# Designing a minibinder for a bacterial nucleotidyltransferase domain-containing protein

Target sequence: MMRNDKYFLDALDKIKNLLSTIALRGSVYIFGSSVKESYKSTSDIDIAVLSDDKKKVILLKSEIEELNIPYKVDLIDLKEAGEKIREEILKDGVLIWKS

Starting binder: NNFRVYSLPEKISESELLERLAEYFFRELRRRMSKAERIRMRGYKLRMLSALQDAAEAYEENGEVPEEDVLEAAKKYNVSFDEALSAVESVMGQ

The predicted pose of the binder on its target:
């Protein structure tokens, strides 16, 4: 049950367009409060990225800061994450991008 | 010899080092360029990352951050030596 308020969906579209523009190869997930029914409208957006292209993951992190969205975006690199967190995100996260 | 290398108390990944070095270089771009210029220059950011990749690979192989490689990248992409040295020093402190 992913978060679905208008401003969140607009932010998600901007992130997806950015991913397409930089041609990131990999998978991107939303996790945390944005995938639970109990989210708050002021909640951060938690994003996880699984990609072999570290330069583009770093570029993505920098470019998200340039987006005009009203949320803090926390990005986790799944290749650098601990095993427990990675398992949780792959199990419960919502896939928003795959290339 | 005039170049320096920095040892860390515990080895961080090649990717984490690259990201830490890139943070300082990208900060310089934000200072010097408008948002529209930075968007047009995304390829420039990728080329900076490729140049910093050499230092990150040397670190992965040797366990030490080669200051010379970071300064070479700074020269190539017009990042001040003060920012480049700050990048190297930041990974020493953390």
């Amino acid at each position: 049950m992913m978060r679905n308020d208008k401003y969140f969906l607009d932010a998600l579209d901007k992130i997806k367009n950015l991913l397409s523009t930089i041609a990131l190869r990999g998978s991107v997930y939303i996790f945390g409060s944005s995938v639970k029914e109990s989210y708050k409208s002021t909640s951060d957006i938690d994003i996880a990225v699984l990609s072999d292209d570290k330069k583009k993951v770093i570029l993505l992190k920098s470019e998200i800061e340039e987006l005009n969205i009203p949320y803090k975006v926390d990005l986790i690199d799944l290749k650098e994450a601990g095993e427990k967190i990675r398992e949780e995100i792959l199990k419960d996260g919502v896939l928003i991008w795959k290339s | 010899n005039n170049f320096r290398v920095y040892s860390l108390p515990e080895k961080i990944s090649e990717s984490e080092l690259l990201e830490r070095l890139a943070e300082y270089f990208f900060r310089e771009l934000r200072r010097r360029m408008s948002k529209a210029e930075r968007i047009r220059m995304r390829g420039y950011k990728l080329r900076m990352l490729s140049a910093l990749q050499d230092a990150a690979e040397a670190y992965e192989e040797n366990g030490e951050v080669p200051e010379e490689d970071v300064l070479e990248a700074a020269k190539k992409y017009n990042v001040s030596f003060d920012e480049a040295l700050s990048a190297v020093e930041s990974v020493m402190g953390q």

Every structure and outcome here is computed, so effects on binding are plausible estimates rather than measurements.

## The first helix and its surroundings

Q: The binder's Glu19 lies against target Ile58 and forms a salt bridge with Lys61, while its Ala22 grazes Ile58 and its Phe26 rests on Ser62. What does E19K+A22L+F26M do?

A: This candidate scores below the starting design and has no reliable docked structure. Lysine may repel target Lys61, though any of the substitutions could be responsible.

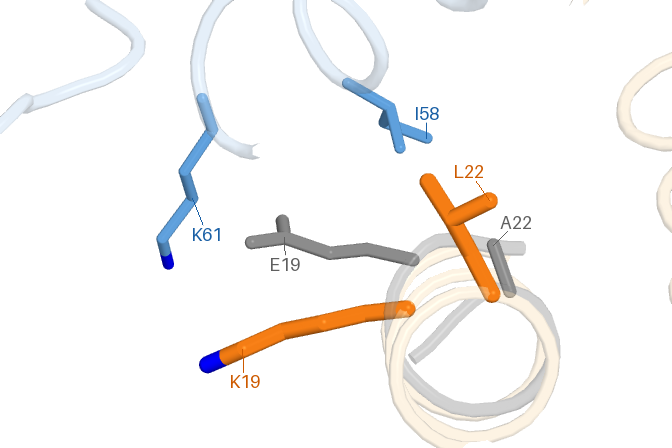
E19K and A22L near target Ile58 and Lys61, with old side chains gray, new ones orange and target residues blue. Throughout, dashed lines are the polar contacts of just the one model drawn; only those that persist from model to model count as bonds in the text.

Q: Binder Glu10 and Ile39 have no stable target contacts, and Phe26 sits on target Ser62. How does E10K+F26L+I39E compare?

A: It scores above the start and becomes the current lead. Leu26 keeps the Ser62 contact, Glu39 brushes target Glu66, and Lys10 stays clear. Binder Leu18 and Glu19 now reach target Lys54, and Glu19 moves its salt bridge there from Lys61. This rearrangement may help, but no single substitution can be credited.

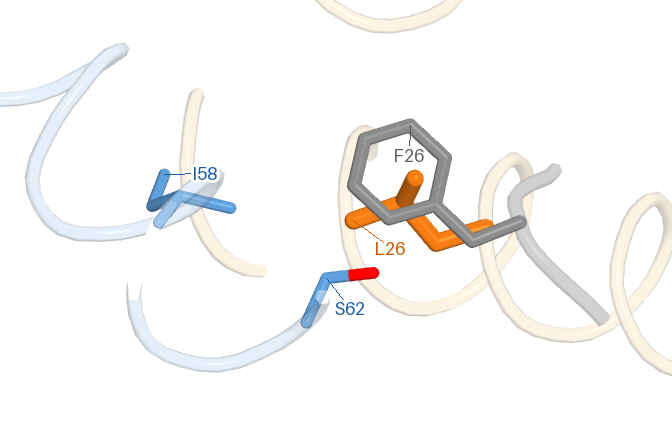
F26L beside target Ile58 and Ser62.

Q: Binder Glu19 touches target Lys54 and Ile58, Leu26 touches Ser62, Arg38 pairs with Glu66, and Leu46 meets Lys55 and Leu59. What follows from E19D+L26F+R38Q+L46M?

A: The candidate falls far below the current lead, with no dependable placement. Shortening Glu19 and neutralizing Arg38 could weaken two salt bridges at once.

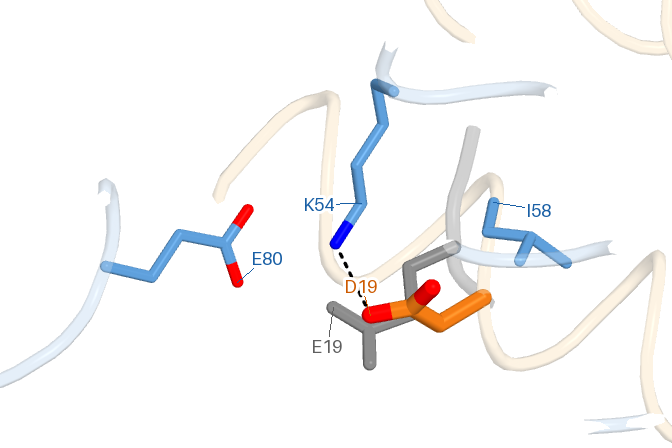
E19D with target Lys54, Ile58 and Glu80.

Q: Binder Leu18 and Glu19 both lie against target Lys54 and Ile58. What about L18Y+E19L?

A: The score is far below the current lead's, and the docking is uncertain. Tyrosine may crowd the site, and leucine cannot form a salt bridge with Lys54.

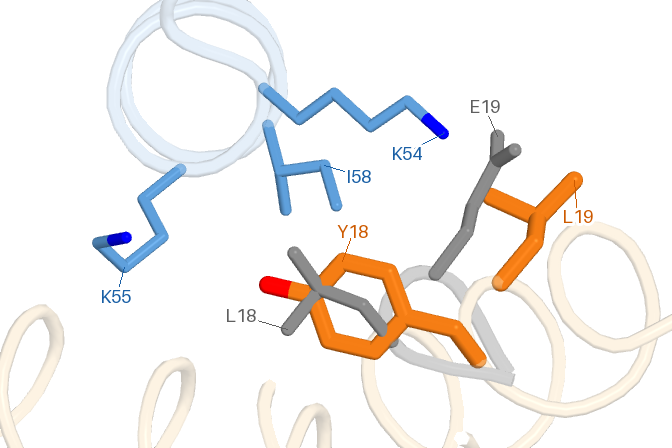
L18Y+E19L near target Lys54, Lys55 and Ile58.

## The second helix and its partners

Q: Binder Ala36, near the start of the second helix, makes no lasting target contact. Does A36P matter?

A: It scores above the current lead and replaces it. Pro36 makes no stable contact either, so the interface offers no explanation. Proline often suits a helix's first turn and may steady this one.

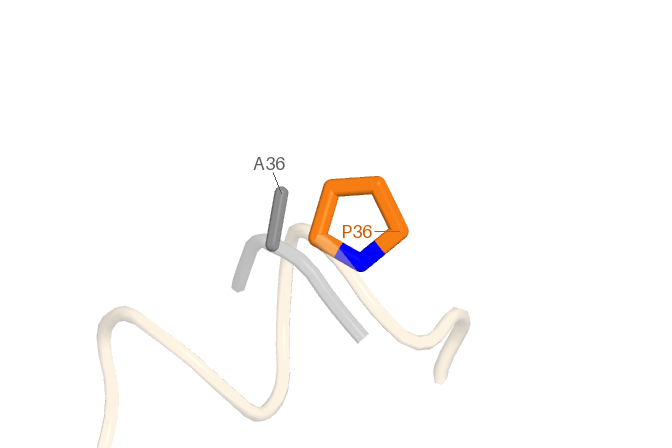
A36P, with no target residue close enough to show.

Q: Binder Arg38 forms a salt bridge with target Glu66, and Leu46 touches Lys55 and Leu59. How does R38K+L46F fare?

A: This pair scores below the current lead. Phe46 adds a contact with target Lys56. Lys38 hydrogen-bonds to the Glu66 backbone, but the salt bridge disappears, as does binder Lys35's bond to that backbone. Those losses may outweigh the extra packing.

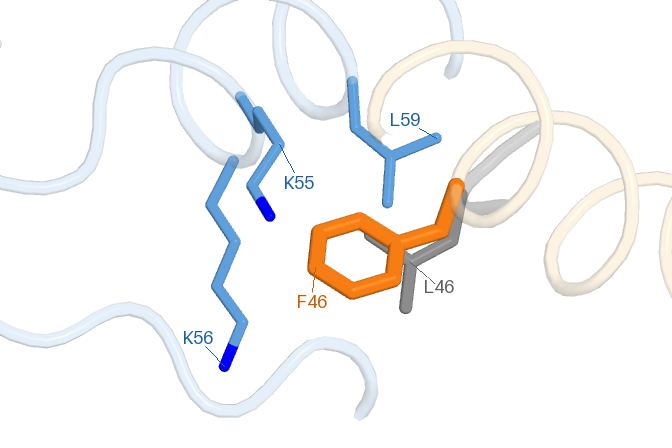
L46F against target Lys55, Lys56 and Leu59.

Q: Binder Leu49 nestles among target Lys55, Ile58 and Leu59. What happens with L49Y?

A: This substitution alone drops the score far below the current lead's and leaves no convincing complex. The site probably suits a compact hydrophobic side chain better than a large ring with a polar tip.

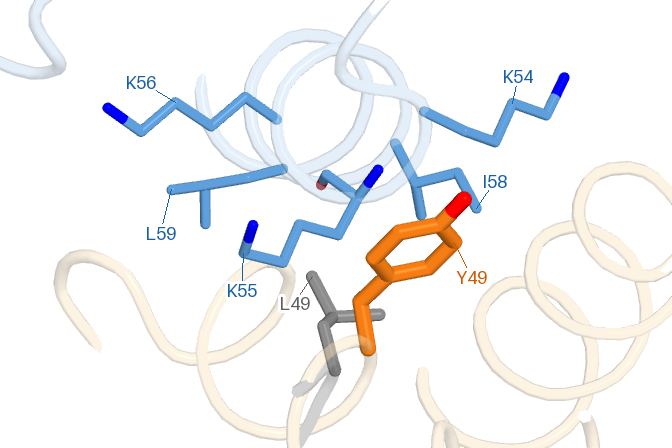
L49Y overlaid on the current lead's pose, near target Lys55, Ile58 and Leu59.

Q: Binder Lys35 bonds to the backbone of target Glu66. Lys45 lies on Leu59, hydrogen-bonds to Ser62 and pairs with Glu63. What does K35Q+K45M bring?

A: It lands far below the current lead. Gln35 only skims Glu66, and Met45 keeps the Leu59 contact but neither polar interaction. Losing two positive charges opposite an acidic patch is a likely cause.

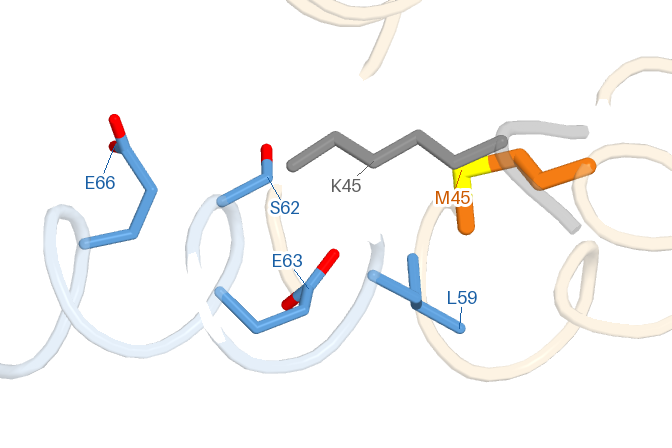
K45M with target Leu59, Ser62, Glu63 and Glu66.

Q: Binder Gln53 rests against target Lys55. How does Q53H compare?

A: Histidine scores below the current lead. It hardly reaches Lys55, although binder Ser50 now packs there. The ring may follow the lysine less well than a flexible side chain does.

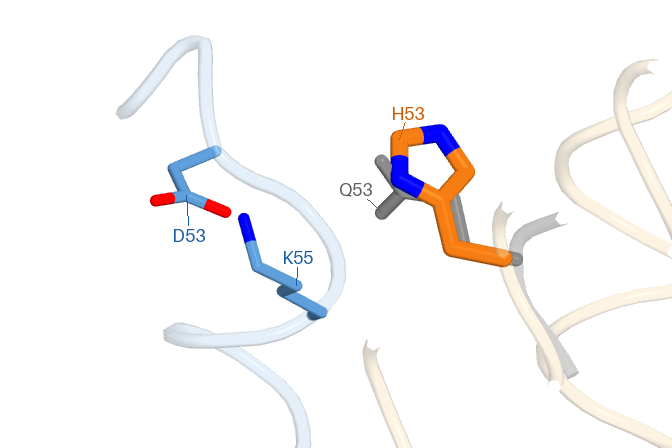
Q53H near target Asp53 and Lys55.

Q: Binder Leu18 touches target Lys54 and Ile58, Arg38 pairs with Glu66, and Leu49 contacts Lys55, Ile58 and Leu59. What comes of L18I+R38E+L49I?

A: The result is far below the current lead, with no trustworthy binding pose. Glu38 would face a like charge, and isoleucine's branching near the backbone may alter the packing. Their effects cannot be separated.

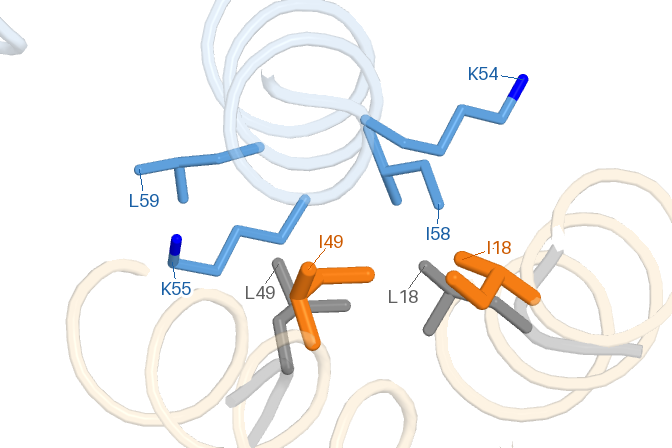
L49I and L18I overlaid on the current lead's pose, near target Lys54, Lys55, Ile58 and Leu59.

Q: Binder Ser50 lightly touches target Lys55. What is the effect of S50Y?

A: It scores far below the current lead. Tyr50 packs on Lys55 and new polar contacts appear, but binder Leu18 loses target Lys54. The ring may shift the binder, though the contacts do not clearly explain so large a drop.

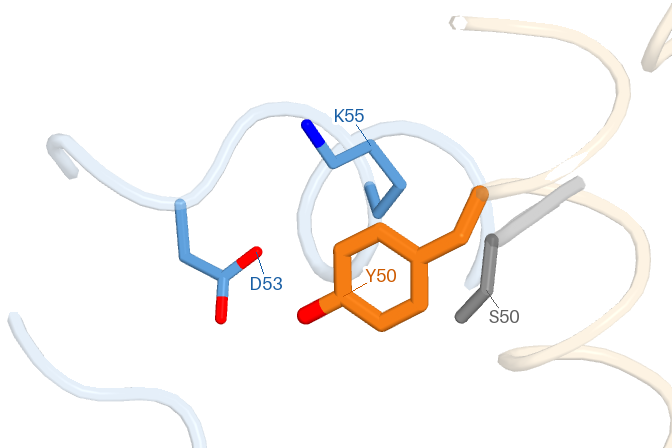
S50Y beside target Asp53 and Lys55.

## The binder's framework and the interface rim

Q: Neither binder Met33, in a loop, nor Asp82, in the fourth helix, holds a target contact. Where does M33V+D82S land?

A: It scores above the current lead and is carried forward. Both positions still lack stable contacts, so any benefit presumably comes through the binder's own structure.

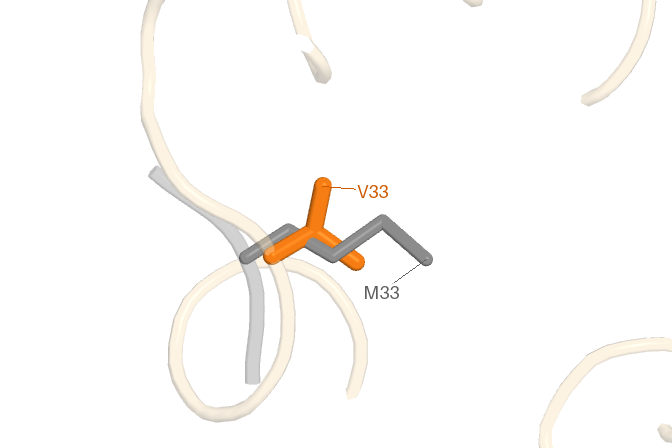
M33V, with no target residue within drawing range.

Q: Binder Gln53 now just grazes target Asp53 and Lys55, while Leu71, Ser86 and Ser90 have no steady partners on the target. What does Q53E+L71R+S86A+S90A do?

A: Scoring above the current lead, it takes over. Glu53 forms a salt bridge with Lys55 despite the nearby negative Asp53, and binder Leu18 gains a Lys55 contact. The other three positions stay off the interface. The bridge may help, but so may the helix-favoring alanines.

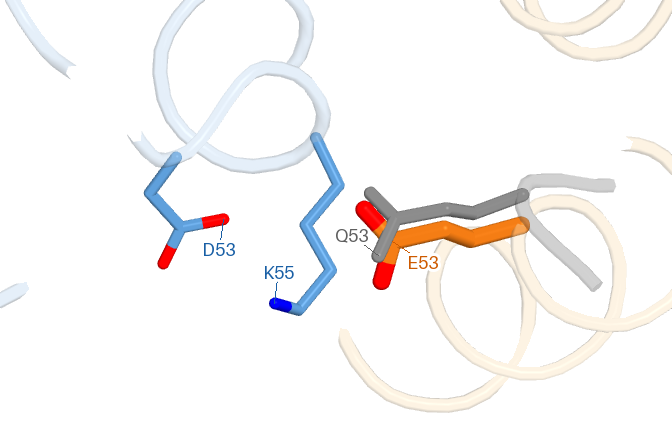
Q53E between target Asp53 and Lys55.

## Across both contact helices

Q: Binder Ser15 hydrogen-bonds to target Glu80, Glu19 pairs with Lys54, Lys45 pairs with Glu63, and Leu49 meets Lys55, Ile58 and Leu59. How does S15N+E19D+K45S+L49D fare?

A: It scores far below the current lead and finds no reliable pose. Aspartate would put a charge against hydrophobic Ile58 and Leu59, and serine cannot replace Lys45's salt bridge. Several losses may combine.

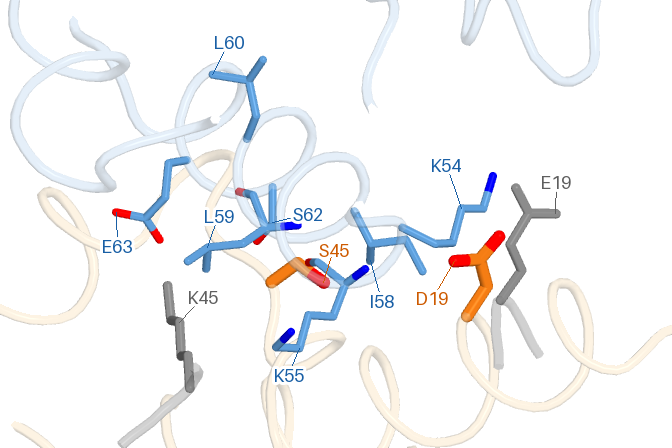
K45S and E19D overlaid on the current lead's pose, near target Lys54, Ile58, Leu59 and Glu63.

Q: Binder Ala22 packs against target Ile58, and Glu39 brushes Glu66. What about A22L+E39Y?

A: The pair comes in far below the current lead. Leu22 reaches both Lys55 and Ile58, but binder Leu18 loses those same contacts and Ser15 loses its bond to target Glu80. Tyr39 makes no steady contact. The larger residue at 22 may displace its neighbor, though it is never tested alone.

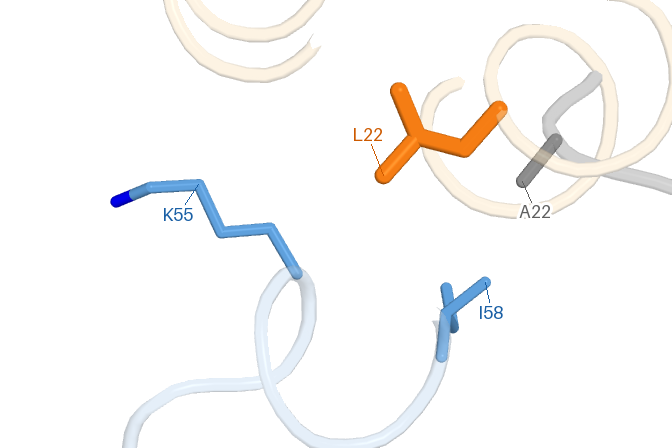
A22L against target Lys55 and Ile58.

Q: Binder Leu18 and Leu49 share target Lys55 and Ile58, and Arg38 pairs with Glu66. What follows from L18M+R38M+L49Q?

A: Its score lies far below the current lead's, and its placement is unresolved. Methionine removes the charge at 38, and glutamine makes a hydrophobic contact polar. Either could contribute, as could the change at 18.

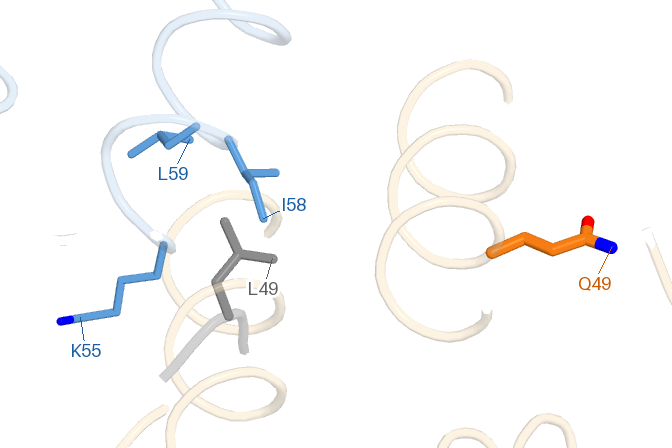
L49Q overlaid on the current lead's pose, near target Lys55, Ile58 and Leu59.

## Beyond the contact helices

Q: Binder Pro66 sits in a loop without stable target contacts. Does P66K change anything?

A: It scores about level with the current lead, which is retained. Lys66 also stays off the target, so its charge probably has little influence.

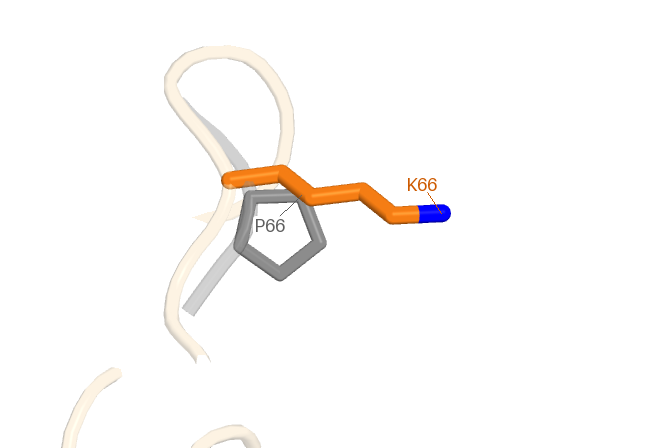
P66K, with no target residue near enough to draw.

Q: Binder Phe81, in the fourth helix, has no lasting target contact. And F81Y?

A: The score is essentially unchanged, and the current lead stays. Tyr81 gains no target partner, and its hydroxyl appears to be tolerated.

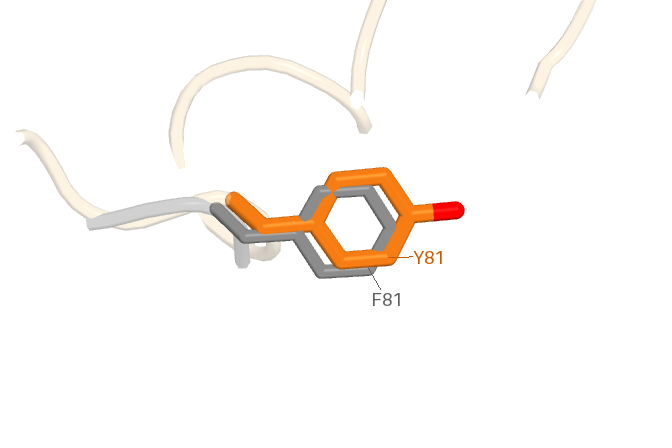
F81Y, with no target residue in range.

## What the target wants

The best design is the Q53E+L71R+S86A+S90A candidate, which also carries E10K+F26L+I39E, A36P and M33V+D82S. It scores far above the start, and its interface is predicted with confidence.

Final binder: NNFRVYSLPKKISESELLERLAEYFLRELRRRVSKPERERMRGYKLRMLSALEDAAEAYEENGEVPEEDVREAAKKYNVSFSEALAAVEAVMGQ

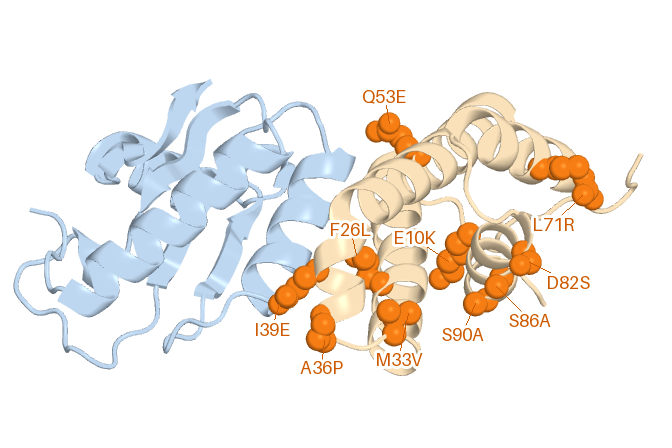
The final complex, with the target pale blue, the binder pale orange and side chains that differ from the start as orange spheres.

The predictions favor a compact hydrophobic center. Binder Leu18, Ala22, Leu46 and Leu49 cover target Ile58, Leu59 and nearby lysines, with Leu26 on Ser62. The evidence is clearest for Leu49, where tyrosine alone is very costly.

Around this center, they favor complementary charges. Binder Glu19 and Glu53 pair with target Lys54 and Lys55, while Arg30, Lys35, Arg38, Arg42 and Lys45 face the acidic patch of Glu63, Glu65 and Glu66. Binder Ser15 adds a hydrogen bond to target Glu80.

The predictions disfavor large rings at binder positions 49 and 50, and histidine at 53. Candidates that enlarge Ala22, replace Glu19 or remove positive charge at 38 or 45 also score lower, though always with other substitutions present. Changes outside the interface, such as Pro36, can improve predicted binding while leaving the contact residues in place.